Substitutions in a minibinder against a HigA family antitoxin

The target is a HigA family addiction module antitoxin from Micrococcales, or possibly one domain of it. Its site is largely helical, with adjoining loops, and combines hydrophobic side chains with polar groups. The 81-residue binder meets it mainly through four strands.

Target sequence: MNGFGITQNKLAVSIGVPPRRINEIVHGKRAITADTALRLGRYFGIDPQSWLNLQAHYELVLAEDRIAEKLAAITPLKVD

Starting binder: SMERAAEIIGKIKELIRKYRGKELIDALKELAREYGLEVKVIEEDDGTAMVFLASENLRALIIINSEGRAINLGATIRPPQ

Folding the sequences together gives this model.
């Protein structure tokens, strides 16, 4: 059965963090810190590093769209 | 297989770009059915969701905010035992 009765509050209790922290993370108001990445990683069986890498990646993709013309105006450093 | 797990992660990223909200959750469920993944969905009244996908070789969690946008993906490819 989908959902299995698990909630953000039950998840928070299971990993030992305040329920508000989970809520803020899922709303995008709080980044996943190293502490939270470790706890979520243990609970779900996911490498904690994957959270941090992907979070940065999505932020870059979104920013790239927003500032594309400004980026094109930057001349790359010449490396010999 | 590990190659199949990497393929699935790529498809998850495609779905995240293409869909929002319920359409995204439904697309992830269909992907899970197509590839034989277990799926668990944690939805809240405020419109947020977390979608967990799992197999022998893959664990993935997608975090979806109240606007229906996927704002995080954590994924691990697991080698066979």
């Amino acid at each position: 059965m989908n959902g299995f009765g698990i909630t953000q509050n039950k998840l928070a209790v299971s990993i030992g963090v305040p329920p508000r922290r989970i809520n803020e993370i899922v709303h995008g108001k709080r980044a996943i810190t190293a502490d939270t990445a470790l706890r979520l990683g243990r609970y779900f069986g996911i490498d904690p590093q994957s959270w941090l890498n992907l979070q940065a990646h999505y932020e870059l993709v979104l920013a790239e769209d927003r500032i594309a013309e400004k980026l094109a105006a930057i001349t790359p450093l010449k490396v010999d | 297989s590990m190659e199949r797990a990497a393929e699935i992660i790529g498809k998850i990223k495609e779905l995240i770009r293409k869909y929002r909200g319920k359409e995204l959750i439904d697309a992830l469920k269909e992907l899970a059915r197509e590839y034989g993944l277990e799926v668990k969905v944690i939805e809240e009244d405020d419109g947020t969701a977390m979608v967990f996908l799992a197999s022998e070789n893959l664990r993935a969690l997608i975090i979806i905010n109240s606007e229906g946008r996927a704002i995080n993906l954590g994924a691990t490819i697991r080698p066979p035992q």

All structures and outcomes here come from computational prediction, not from experiment. Each design is compared with the parent sequence, the best design up to that point. Substitutions are always in the binder.

1. The interaction between the target and the A75→S variant is predicted to benefit. This strand 4 position hydrogen-bonds to target S50 through its backbone both before and after, so that bond does not explain the gain. Binder F52 newly packs against target I46, which may reflect a shift in fit. S75 enters the parent sequence.

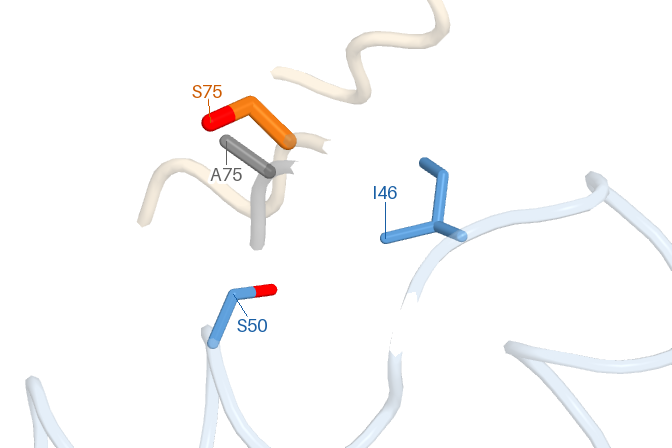
A75→S near target I46 and S50, with the old side chain gray, the new one orange and target residues blue. Here and below, any dashes link polar atoms that lie close in one sampled model; the discussion ignores those that don't recur across predictions.

2. N65→D, in a binder loop, has a neutral influence on predicted binding. Amide and acid are similar in size and both rest against target H27, although binder D46 stops packing on that histidine. N65 stays.

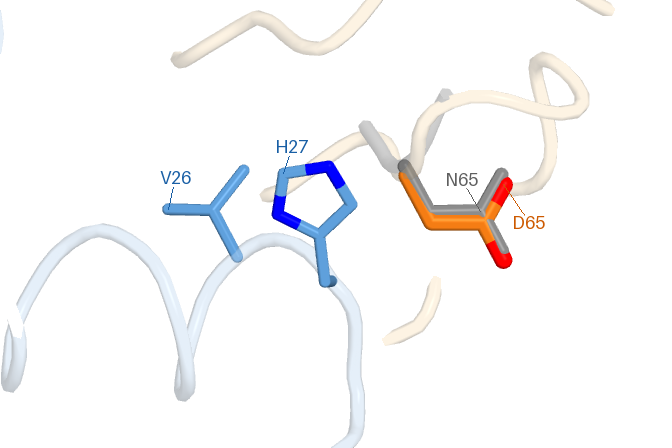
N65→D near target V26 and H27.

3. When A49→V and I71→V are applied, binding should weaken. Previously, A49 in strand 2 grazes target V26 and I71 in strand 4 packs against it. The variant has no reliably modelled pose, so added bulk at 49 cannot be separated from lost bulk at 71. Neither is kept.

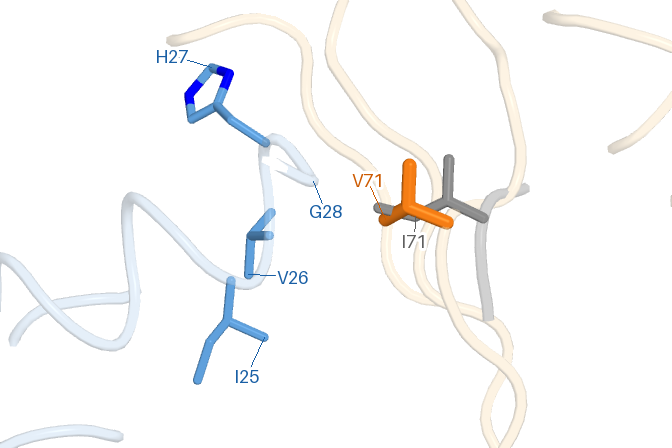
I71→V near target I25, V26, H27 and G28.

4. The predicted interaction benefits from I63→M in strand 3. Isoleucine packs on target V26, while methionine reaches both I25 and V26. The longer, flexible side chain probably fits this hydrophobic patch better, although binder D46 loses its packing on target H27. M63 is carried forward.

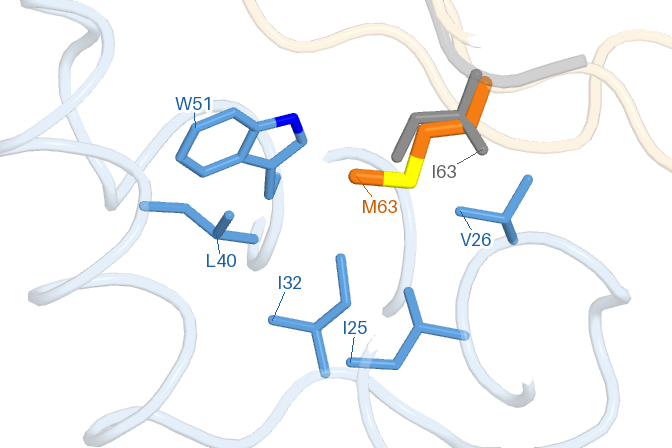
I63→M among target I25, V26, I32, L40 and W51.

5. E44→D with S75→A has a neutral influence on predicted binding. In strand 1, the shorter acid still touches target Q8 but loses T7 and the hydrogen bond to the Q8 backbone. Position 75 keeps its backbone bond to target S50. Binder I42 gains target Q8 and F44, perhaps compensating, while binder T76 loses target I46. The parent sequence is unchanged.

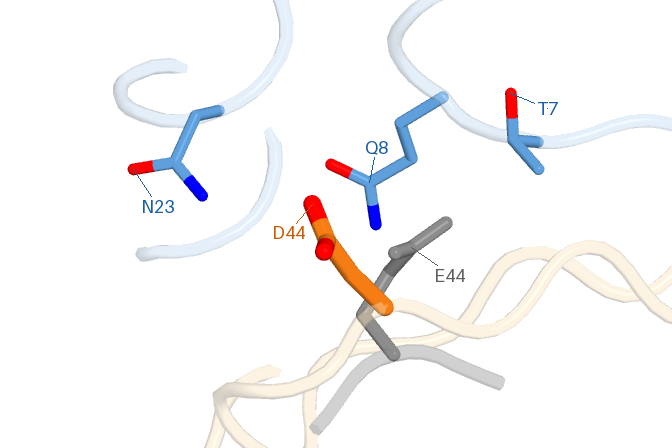
E44→D near target T7, Q8 and N23.

6. When D46→N, L61→F, M63→W and L73→N are applied, binding should weaken greatly, and no dependable pose emerges. In the parent sequence, D46 hydrogen-bonds to target N23 and H27, L61 packs on F44 and W51, M63 covers I25 and V26, and L73 lightly touches S50, W51 and L54. Two larger aromatic side chains may crowd the hydrophobic patch, but no single cause is isolated. All four are discarded.

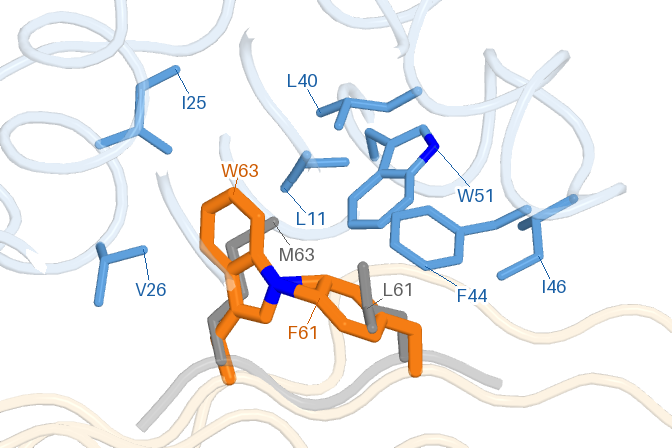
M63→W and L61→F near target L11, I25, V26, L40, F44, I46 and W51.

7. The interaction with the K40→Q, L73→M variant is expected to benefit. Position 40 in strand 1 gives up its packing on target F4, and position 73 in strand 4 remains marginal to S50, W51 and L54. The gain may be indirect, since binder M63 adds target I32 and W51 and binder I42 adds Q8. Both substitutions are adopted, with their separate effects unknown.

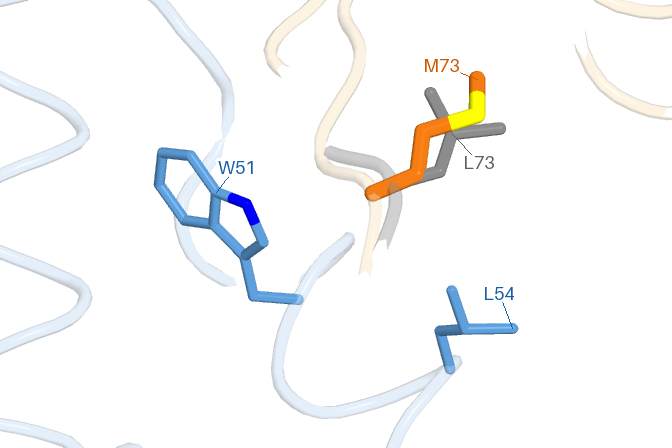
L73→M near target W51 and L54.

8. Together, E44→L, D46→Q, L61→N and M73→A strongly disfavor predicted binding and leave the pose uncertain. They replace the acids that hydrogen-bond to target Q8, N23 and H27, put an amide where leucine meets target F44 and W51, and shorten position 73. Mismatched polarity is a plausible cause, though the blame cannot be divided. None is retained.

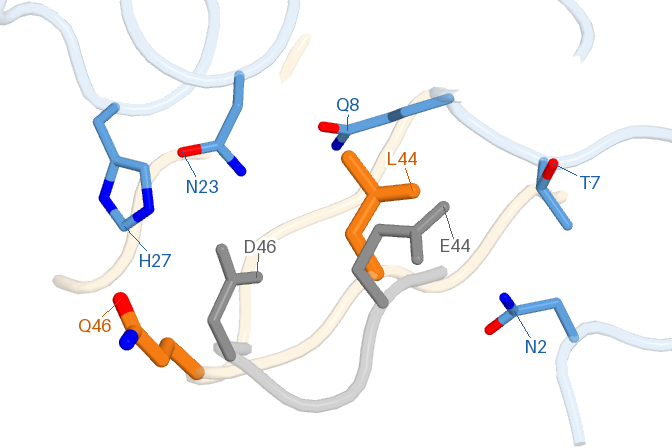
E44→L and D46→Q, laid onto the parent pose, near target T7, Q8, N23 and H27.

9. When R4→E is applied, binding should persist essentially unchanged. Neither side chain at this helix 1 position makes a stable contact with the target, which probably explains why the charge reversal is tolerated. R4 remains.

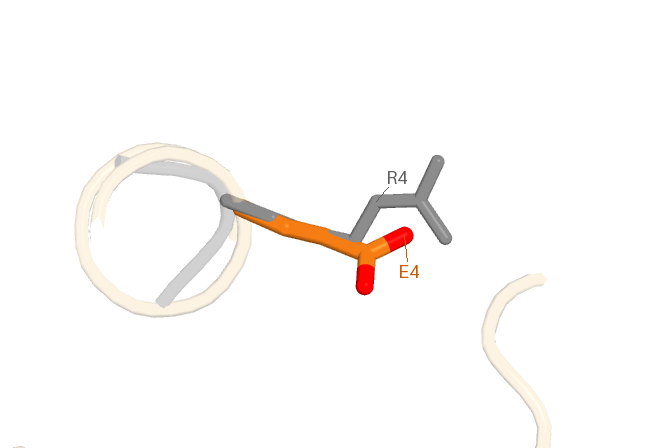
R4→E, with no target residue close enough to draw.

10. The interaction with the variant carrying V39→M, I42→M, S66→D and A70→I is predicted to benefit. Positions 39 and 70 have no lasting target contact before or after. In strand 1, M42 keeps target I6 but drops T7 and Q8. In a loop, D66 packs on target H27, which serine only brushes, and an acid may suit that histidine. Binder I71 moves from target V26 to H27 and G28, and binder N72 gains a hydrogen bond to the W51 backbone. All four enter the parent sequence, with none individually credited.

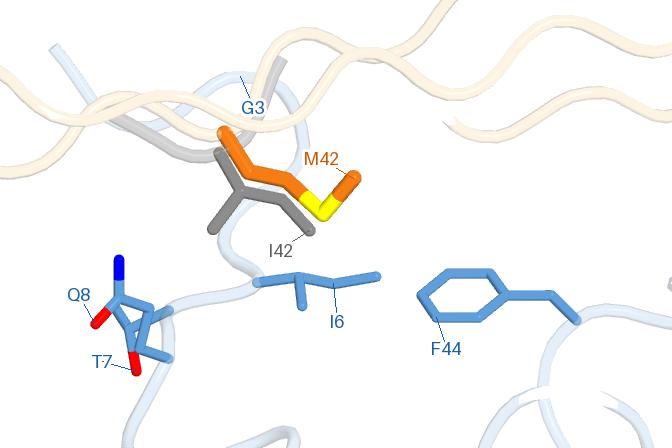
I42→M near target G3, I6, T7, Q8 and F44.

11. E44→M within the binding region disfavors predicted binding. Methionine still packs on target Q8 but cannot replace the hydrogen bond to its backbone. New contacts from binder M42 to target Q8 and F44, and from binder M50 to Q8, do not make up the difference. Aspartate also lacks that bond yet is tolerated in design 5, alongside another substitution, so acidic character may matter more than the bond itself. E44 stays.

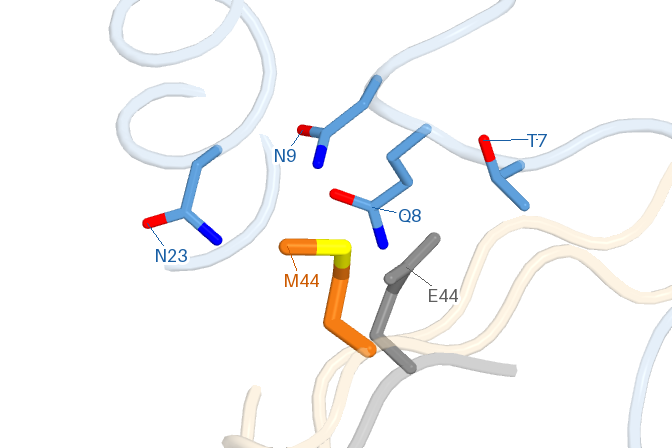
E44→M near target T7, Q8, N9 and N23.

12. When I71→L is applied, binding should weaken greatly. Isoleucine packs on target H27 and G28, whereas leucine only grazes L54, and binder N72 loses its bond to the target W51 backbone. The two side chains are isomers, so shape probably matters, and β-branching may help hold strand 4 in place. Branching alone may not suffice, since valine is part of the weaker design 3. I71 is retained.

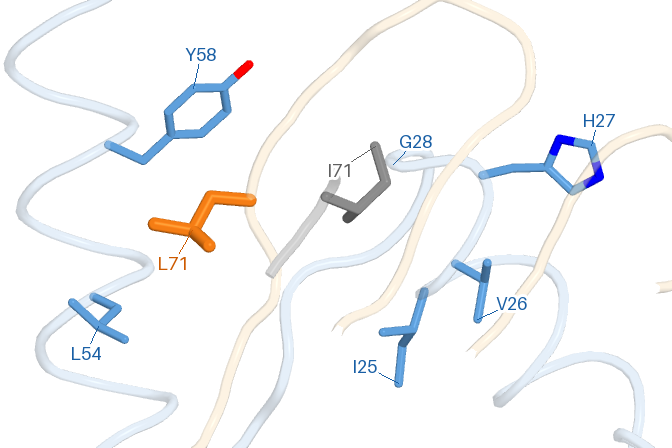
I71→L near target I25, V26, H27, G28, L54 and Y58.

13. The predicted interaction with the R4→E, K18→R variant is unaffected. Both positions lie in helix 1, and neither engages the target steadily with its old or new side chain. The pair is not adopted.

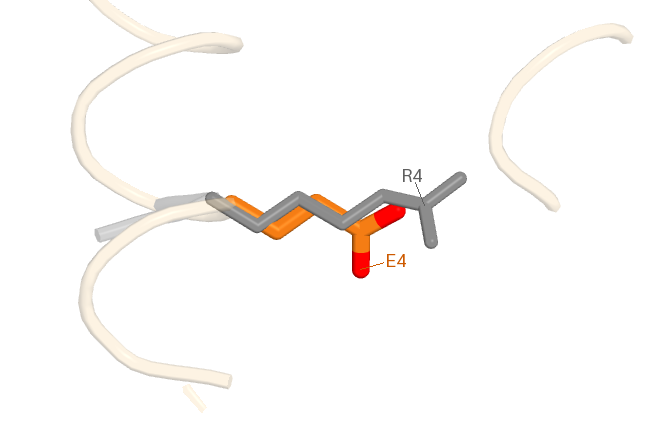
R4→E, with no target residue within drawing range.

14. V41→A, D46→E, R59→Q and A60→K together strongly disfavor predicted binding, with no trustworthy pose. In the parent sequence, R59 in strand 3 hydrogen-bonds to the target F44 backbone and packs on G45 and I46, while D46 bonds to N23 and packs on H27. V41 only skims target G3 and F4, and A60 skims I46. Shortening the arginine or lengthening the acid could disrupt those bonds, but neither is tested alone. The set is discarded.

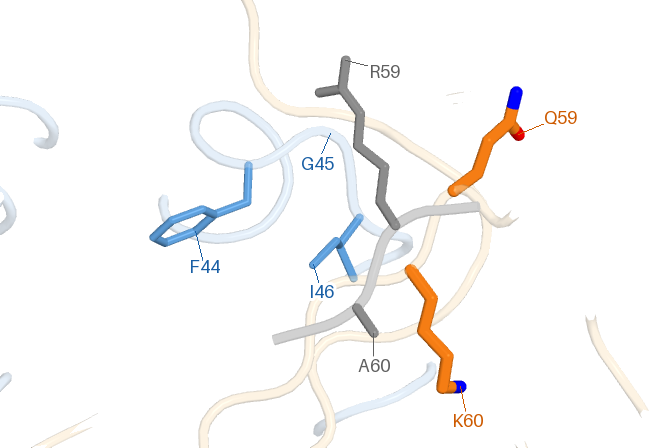
R59→Q and A60→K, laid onto the parent pose, near target F44, G45 and I46.

15. When V41→L is applied, binding should stay about the same. This strand 1 position remains peripheral, adding a faint touch on target N2 to those on G3 and F4. Binder M42 gains target F44 without evident benefit. V41 stays.

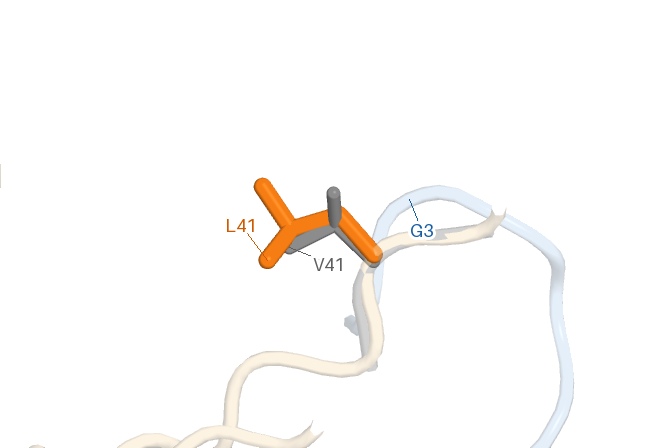
V41→L near target G3.

16. The interaction with the K18→R variant is predicted to be unaffected. The substitution conserves positive charge at a helix position with no persistent target contact, and the result agrees with design 13. K18 remains.

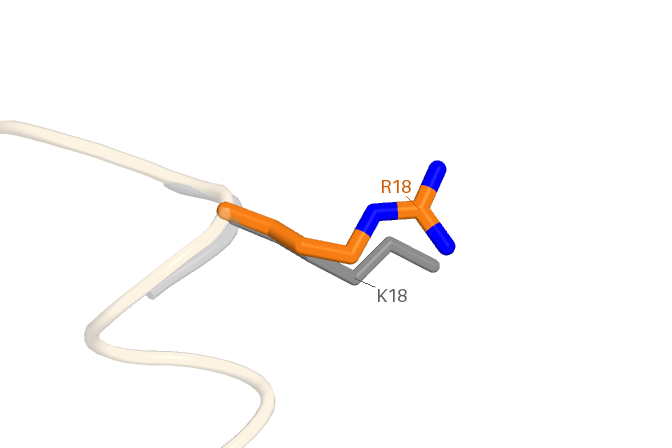
K18→R, with no target residue near enough to show.

17. A60→Q in strand 3 disfavors predicted binding. Both side chains make only slight contact with target I46. Binder M42 gains target F44, but binder M63 loses W51, suggesting that the larger residue disturbs nearby packing. A60 is kept.

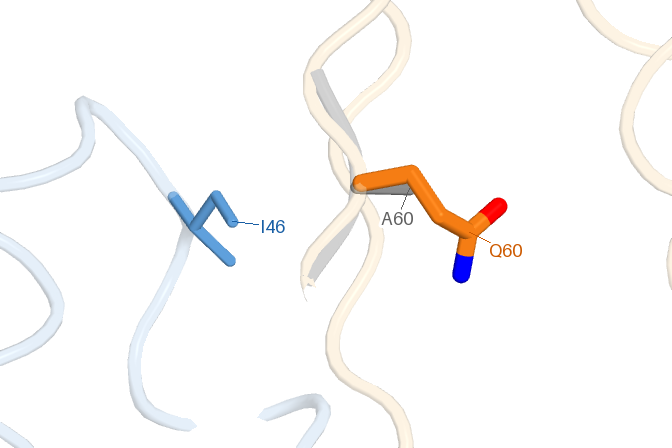
A60→Q near target I46.

The best design overall is design 10, which carries V39→M, K40→Q, I42→M, I63→M, S66→D, A70→I, L73→M and A75→S. It is predicted to bind far better than the starting binder, and its interface is modelled with confidence.

Final binder: SMERAAEIIGKIKELIRKYRGKELIDALKELAREYGLEMQVMEEDDGTAMVFLASENLRALIMINDEGRIINMGSTIRPPQ

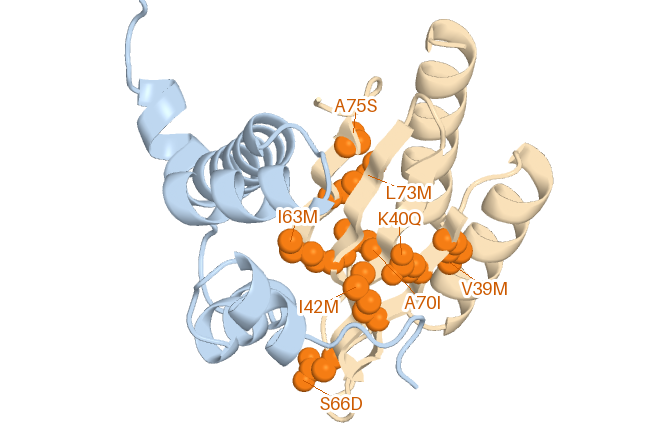
The final complex, with the target pale blue, the binder pale orange and side chains that differ from the start as orange spheres.

The predictions favor a hydrophobic center on the binder's strands, with M50, F52, L61 and M63 covering target L11, I25, V26, I32, F44 and W51. Methionine is preferred over isoleucine at 63, and isoleucine over leucine at 71, beside target H27 and G28.

Around this center, the favored design places polar groups: binder E44 and T48 at target Q8, D46 at N23, N65 and D66 at H27, and R59, N72 and T76 at the backbones of target F44, W51 and D47. S75 bonds to target S50 through its backbone, with an uncertain advantage over alanine. Several of these positions are never varied alone, so their importance is inferred from contacts.

The predictions argue against methionine in place of the acid at 44, leucine at 71 and glutamine in place of the small alanine at 60. Combinations that replace D46 along with L61 or R59 also fare very poorly, although the responsible substitution is unknown. The changes tried at binder positions 4, 18, 41 and 65, when made alone, have little predicted effect.